The target was acyl-CoA synthetase from Acetobacter.

Target sequence: MPHLFRTLGLFCATITATPALAQDTPPATSAQMYTGSMAGGQGTLKLVQTGDETFAEVSVVGDTCAGSAEGAAARHGTTWVVTTDPEYNGQSCRITFRMGAHGVIGSEEQNCAPYHNGACAFTHAQLARTAQ

Starting nanobody, numbered sequentially along the chain: QVQLQESGGGLVQAGGSLRLSCAASGNIRRALLIGWYRQAPGKEREFVAGILFFGSTLYADSVKGRFTISRDNAKNTVYLQMNSLKPEDTAVYYCAVMRPGPGGGGSSRMYWGQGTQVTVSS

The two are predicted to dock like this:
């Protein structure tokens, strides 16, 4: 009895190892919202992370102007850099957000004129972290 | 080559509701913003609500929780549902569409409707 039962018990325990090899779980998704001001109006930055990739949605809305852009976001130290898909001429709009302890403390842009008008731009961002 | 026509304005008592419509003609497929602005007499035009290219909605703080923007792509129409109206909401309401600028550096363009009057009596 001890030999046969313990052997069968150990053999059954090998069944439990199989499901751990399947790694088909979808990547986790999270979002972080920042709101406040940008040049010319009310500004918003939304960062959506799925697995190791981050996507950004950027907007500014003023009294007679607006802007919006979206693209891949890359973290580099204390900055997030948002890059749109290339324009017809091969250039991308690039927006750099400087991050402080409580949100965005500044921003700069390159090649973003197609994405905003009038006094609105994605520069001079001061955005607080908000609840999701 | 975008034309916008607002409708649904009128007189309503405080606490009441109105629904504004904006029929668009022309290509708004790649609009960076589709939305509503308003201008009260003697005041600057201000943003009310908008739908961004990627589908997110934005609202001015003064209207959050009371106003809802929506879009019917099949009808090429944008709506503003205005609930719990206050006398301070009295204004001409303008539909607006912003299209992307040309590649290589041109700024985006804003198109405006003619406006519809909303008057909220106390």
């Amino acid at each position: 009895m001890p030999h046969l039962f313990r052997t069968l018990g150990l053999f059954c325990a090998t069944i439990t190892a199989t499901p751990a090899l399947a790694q088909d779980t979808p990547p986790a998704t999270s979002a972080q919202m920042y709101t406040g001001s940008m040049a010319g109006g009310q500004g918003t930055l939304k960062l959506v992370q799925t697995g190791d990739e981050t996507f950004a949605e950027v907007s500014v809305v003023g009294d007679t102007c607006a802007g919006s852009a979206e693209g891949a976001a890359a973290r580099h130290g204390t900055t997030w850099v948002v890059t749109t898909d290339p324009e017809y001429n091969g250039q991308s709009c690039r927006i750099t957000f400087r991050m402080g302890a409580h949100g965005v403390i500044g921003s700069e842009e390159q090649n973003c004129a197609p994405y905003h008008n009038g006094a609105c731009a994605f520069t001079h961002a001061q955005l607080a972290r908000t609840a999701q | 080559q975008v034309q916008l026509q607002e409708s649904g304005g009128g007189l309503v008592q405080a606490g009441g509701s109105l629904r504004l419509s904006c029929a668009a003609s022309g290509n708004i497929r790649r609009a960076l913003l589709i939305g509503w602005y308003r201008q009260a007499p003697g005041k600057e035009r201000e943003f009310v609500a908008g739908i961004l290219f990627f589908g997110s909605t934005l609202y001015a703080d003064s209207v959050k929780g009371r106003f809802t923007i929506s879009r019917d792509n099949a009808k090429n129409t944008v709506y503003l549902q205005m609930n719990s109206l206050k006398p301070e909401d009295t204004a001409v309401y303008y539909c607006a569409v912003m299209r992307p600028g040309p590649g290589g550096g041109g700024s985006s363009r804003m198109y405006w409707g003619q406006g519809t009057q909303v008057t909220v009596s106390s």

All structures and effects on binding were computed rather than measured.

The first mutant combined M98Q and S108W in the binder's CDR3. Met98 had rested on target Ala66 and Gly67, and Ser108 had hydrogen-bonded to the backbone of target His116 and Asn117. With these edits, affinity was predicted to fall sharply. No reliable pose emerged, perhaps because tryptophan crowded the target loop, though glutamine may have contributed. The starting sequence remained the working design.

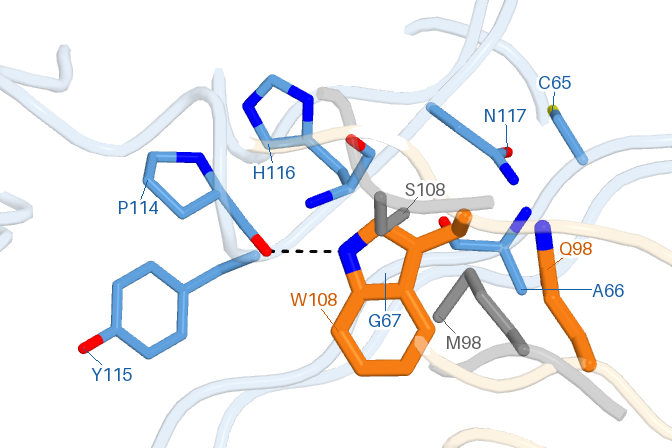
S108W and M98Q near target Ala66, Gly67 and His116, with old side chains gray, new ones orange and target residues blue. These views use one predicted model apiece and draw its polar contacts as dashes; the text counts only contacts that most of the models share.

L32F altered a CDR1 leucine that lay against target Tyr115 and hydrogen-bonded through its backbone to target Ser68. Predicted binding trailed that of the working design. The mutant could not be placed with confidence; possibly the rigid ring did not fit the leucine's space.

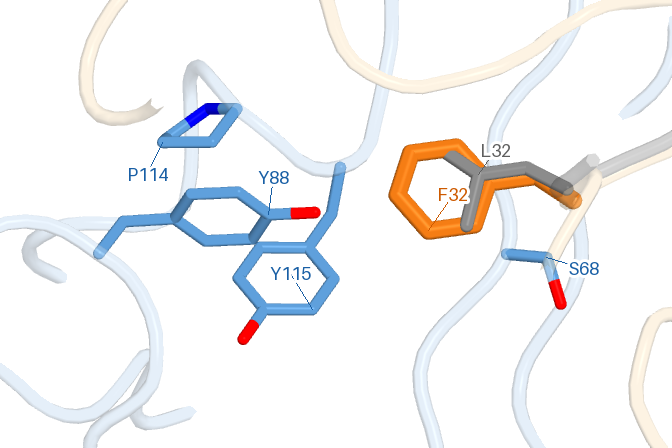
L32F beside target Ser68, Tyr88 and Tyr115.

P102A replaced a CDR3 proline that had no consistent contact with the target. The modelled complex appeared about as stable as the working design's, and the edit was not kept. Alanine only grazed target Pro114, suggesting a peripheral position.

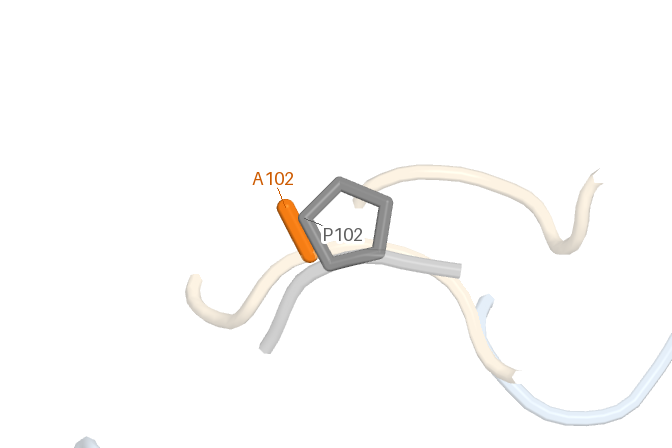
P102A, with no target residue near enough to be drawn.

S107P changed a CDR3 serine that brushed target Ala113 and His116. The edit boosted predicted affinity and entered the working design. Proline settled against target Ala113, and neighbouring hydrogen bonds rearranged. Its ring probably supplied nonpolar contact while restraining a glycine-rich loop.

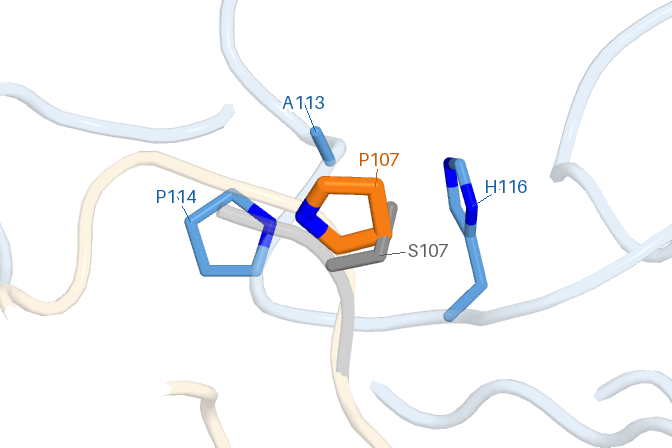
S107P beside target Ala113, Pro114 and His116.

L32I exchanged the leucine on target Tyr115 for its isomer. With this edit, affinity was expected to drop steeply. Isoleucine kept the leucine's contacts and also pressed on target Gly67 and Ser68, while binder Met98 lost target Gly67 and binder Arg45 lost target Thr64. Branching nearer the backbone may have disturbed the fit, but the contacts hardly explained so large a loss.

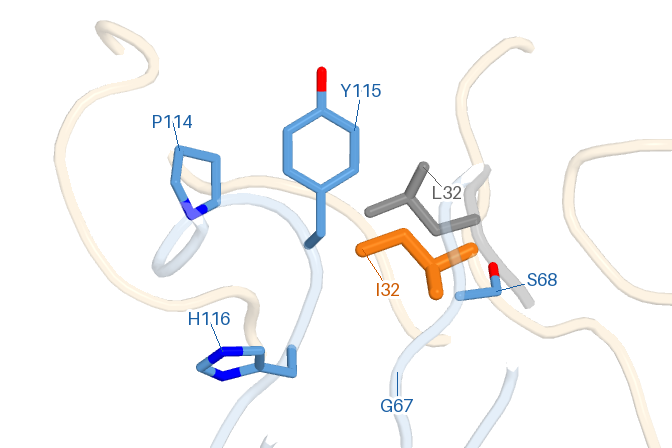
L32I beside target Gly67, Ser68 and Tyr115.

F53L was paired with S108R. Phe53, in CDR2, had skimmed target Glu70, while Ser108 had hydrogen-bonded to the backbone of target Ala113, Pro114 and His116. Computed binding fell far behind that of the working design. No dependable pose was found, plausibly because arginine was too large for a place where the backbones met.

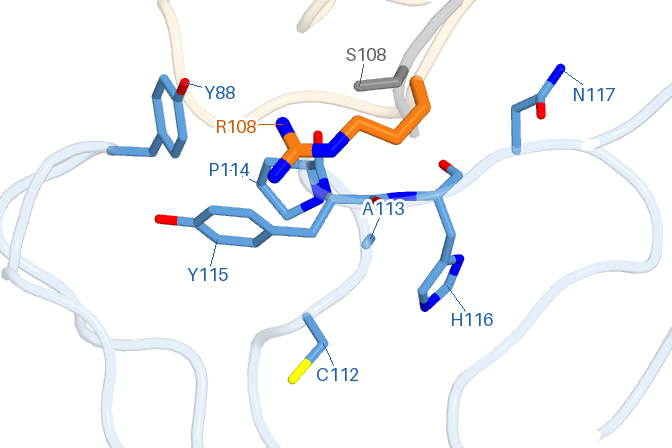
S108R laid onto the earlier design's pose, near target Ala113, Pro114 and His116.

L32D and F54L replaced the leucine on target Tyr115 and a CDR2 phenylalanine lying across target Glu57 and Glu70. The modelled complex appeared less stable than the working design's. The binder shifted, leaving Asp32 without a lasting contact, while the Leu54 backbone hydrogen-bonded to target Lys46 and Glu57. A short, charged side chain probably made a poor partner for the tyrosine ring, although neither edit was tested alone.

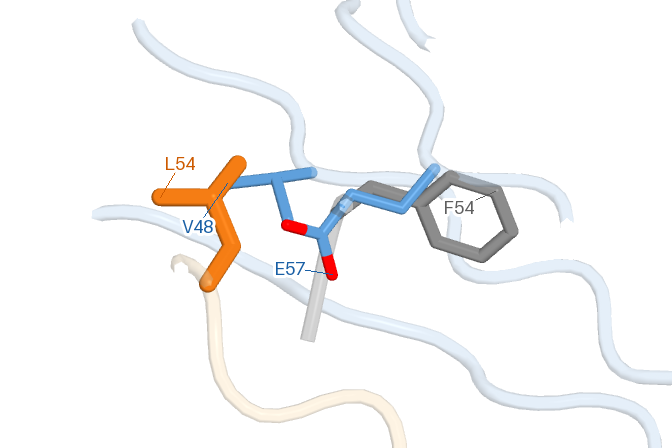
F54L near target Val48 and Glu57, with the old binder laid onto the new pose.

F53T and S108A changed the phenylalanine at the edge of target Glu70 and the serine against the target's Ala113–His116 backbone. Together they raised predicted affinity, and both were kept. Thr53 touched the target only lightly. Ala108 retained the backbone bonds to target Ala113 and His116 and packed against the histidine, while binder Gly101 regained a backbone bond to target Pro114. The serine hydroxyl thus seemed dispensable, though the gain could have come from either edit.

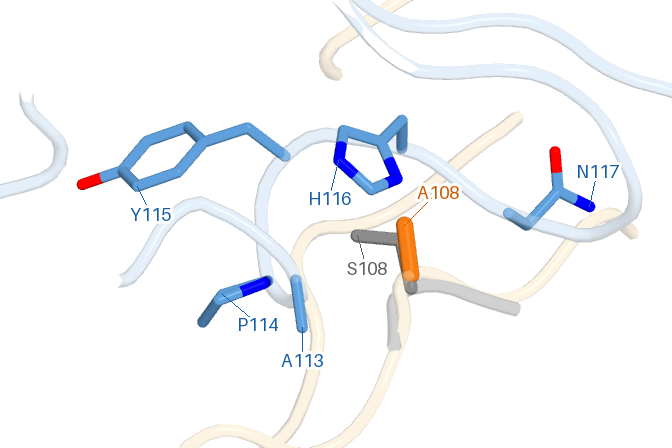
S108A beside target Ala113, Pro114 and His116.

A108H and M110I altered that alanine on target His116 and a CDR3 methionine on target Cys65. With this pair, a large decrease in affinity was predicted. The mutant had no well-defined pose. Bulk at binder position 108 was again a likely cause, with the loss of methionine's reach another possibility.

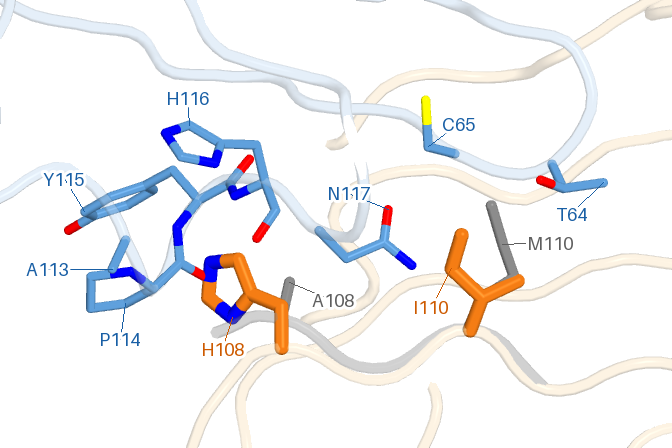
A108H and M110I laid onto the earlier design's pose, near target Cys65 and His116.

L32M put an unbranched chain in place of the leucine contacting target Ser68 and Tyr115. Predicted binding was weaker than that of the working design. Methionine reached target Tyr88 as well as Tyr115, but its backbone bond to target Ser68 disappeared, as did the bond between binder Gly101 and target Pro114. Hydrophobicity alone apparently could not replace leucine's shape.

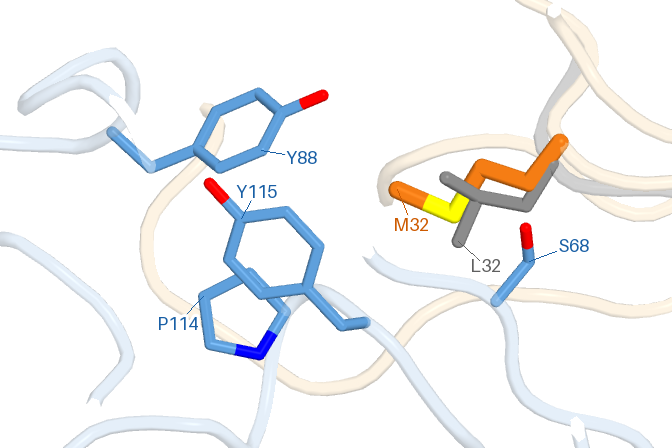
L32M beside target Ser68, Tyr88 and Tyr115.

L52A and G101F changed a CDR2 leucine resting on target Ser59 and the CDR3 glycine bonded to target Pro114. Carrying both, the computed complex looked less stable than the working design's. Ala52 contacted target Glu57 instead, Phe101 lost the backbone bond, and binder Met110 and Trp112 parted from target Cys65 and Thr64. Either reduced packing or a less pliable loop could have been responsible.

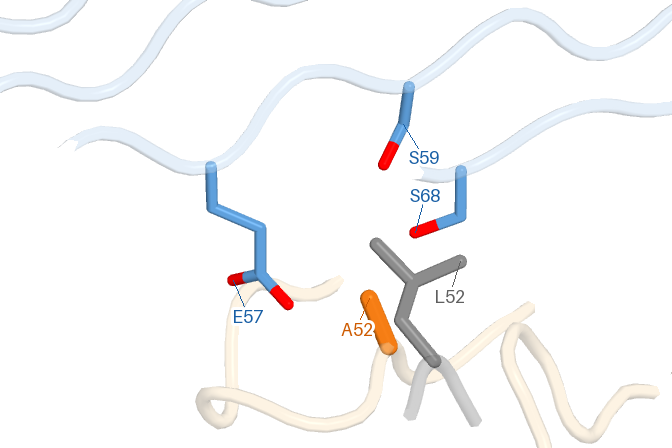
L52A beside target Glu57, Ser59 and Ser68.

L32I and A108G replaced the leucine on target Tyr115 and the alanine on target His116. The pair compromised predicted affinity. Gly108 preserved the backbone bonds but no longer packed against the histidine, and Ile32 again met target Gly67 as binder Met98 lost it. Since L32I had been unfavorable alone, the effect of glycine remained uncertain.

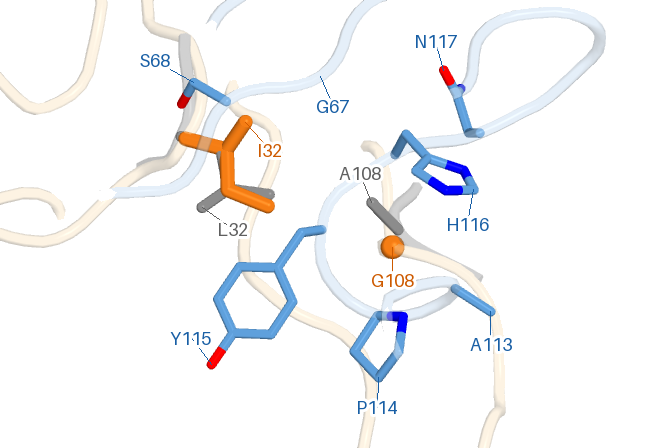
A108G and L32I near target Gly67, Tyr115 and His116.

T53R and P102G changed a threonine in faint contact with target Ser68 and Glu70 and a proline with no regular partner. With these edits, affinity was expected to increase, and both joined the working design. Arg53 formed salt bridges with target Glu70 and Glu87. Gly102 only brushed target Tyr88, but binder Arg30 gained a hydrogen bond to that tyrosine, as did the binder's Gly103 backbone to target Asn89. Charge pairing and a more adaptable loop may both have helped.

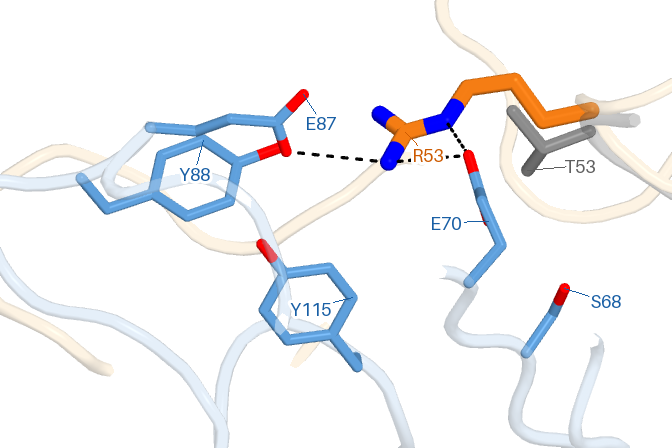
T53R beside target Glu70, Glu87 and Tyr88.

R30H and L58I altered the CDR1 arginine bonded to target Tyr88 and a CDR2 leucine skirting target Thr44, Ser59 and Val61. Predicted binding resembled that of the working design, which was left unchanged. His30 made no persistent contact and Ile58 stayed marginal, suggesting that the arginine's hydrogen bond contributed little.

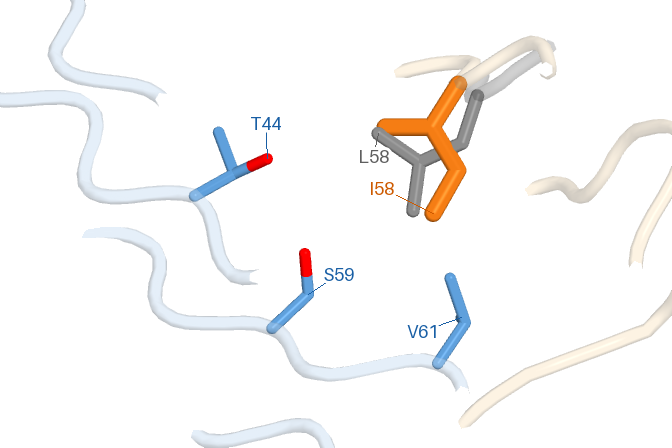
L58I beside target Thr44, Ser59 and Val61.

L58M and A108I changed the same outlying leucine and the alanine held against target Ala113 and His116. The modelled complex appeared far less stable than the working design's. Its pose was unresolved, as with every large residue tried at binder position 108, which pointed to crowding without excluding an effect of methionine.

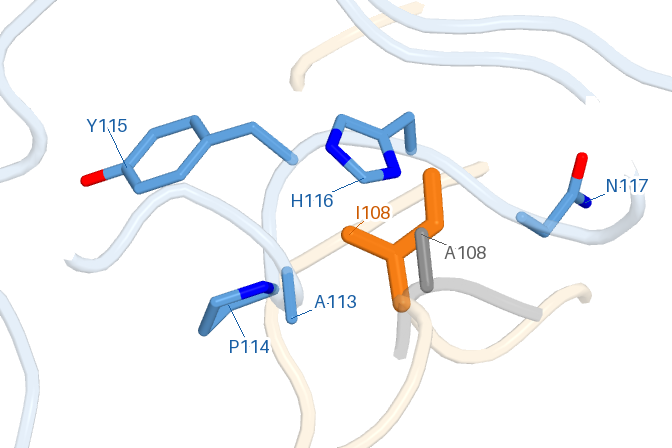
A108I beside target Ala113, His116 and Asn117.

F54R and M98L replaced the phenylalanine on target Phe55, Glu57 and Glu70 and the methionine on target Ala66 and Gly67. The pair improved predicted affinity and was retained. Arg54 lay against target Phe55 and Glu70 without a salt bridge, while Leu98 kept the methionine's contacts and added target Asn117. A positive charge in acidic surroundings, a snugger leucine, or both might have explained the gain.

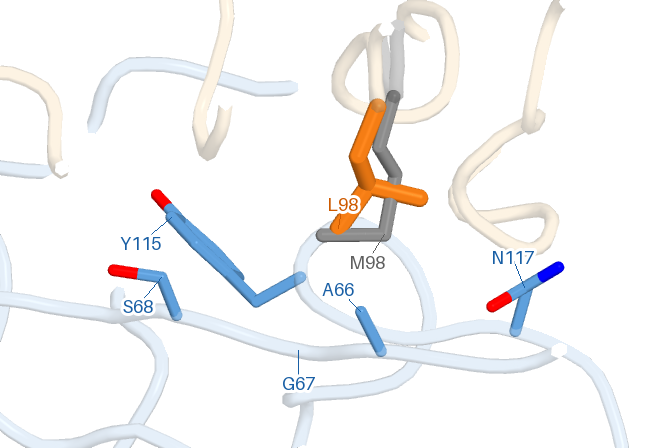
M98L beside target Ala66, Gly67 and Asn117.

This mutant was the best design overall, with a confidently modelled interface and predicted binding far better than at the start. It carried F53R, F54R, M98L, P102G, S107P and S108A.

Final sequence: QVQLQESGGGLVQAGGSLRLSCAASGNIRRALLIGWYRQAPGKEREFVAGILRRGSTLYADSVKGRFTISRDNAKNTVYLQMNSLKPEDTAVYYCAVLRPGGGGGGPARMYWGQGTQVTVSS

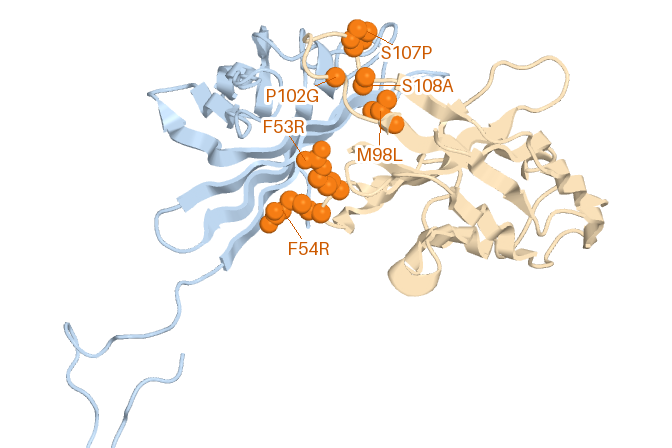
The whole final complex, with the target pale blue, the binder pale orange and side chains that differ from the start as orange spheres.

Against this target, the predictions favored a CDR3 lying backbone to backbone with the target's Ala113–His116 stretch, through binder Gly101 and Ala108, with Pro107 alongside. That proline was the only improvement isolated by a single edit. Nonpolar side chains carried much of the remaining interface: binder Leu32 on target Tyr115, binder Leu98 on target Ala66 and Gly67, binder Met110 on target Cys65, and binder Leu52 on target Ser59. The unedited framework residues Tyr37, Phe47 and Trp112 covered the target from Val61 to Cys65. Near the acidic target residues Glu70 and Glu87, the favored designs had arginine at binder positions 53 and 54, while positions 30 and 102 seemed tolerant.

The predictions argued against bulk at binder position 108, where tryptophan, arginine, histidine and isoleucine each accompanied a large loss, though always with a second edit. They also disfavored trimming binder Leu52 while enlarging Gly101, and every replacement tried for Leu32, even its isomer.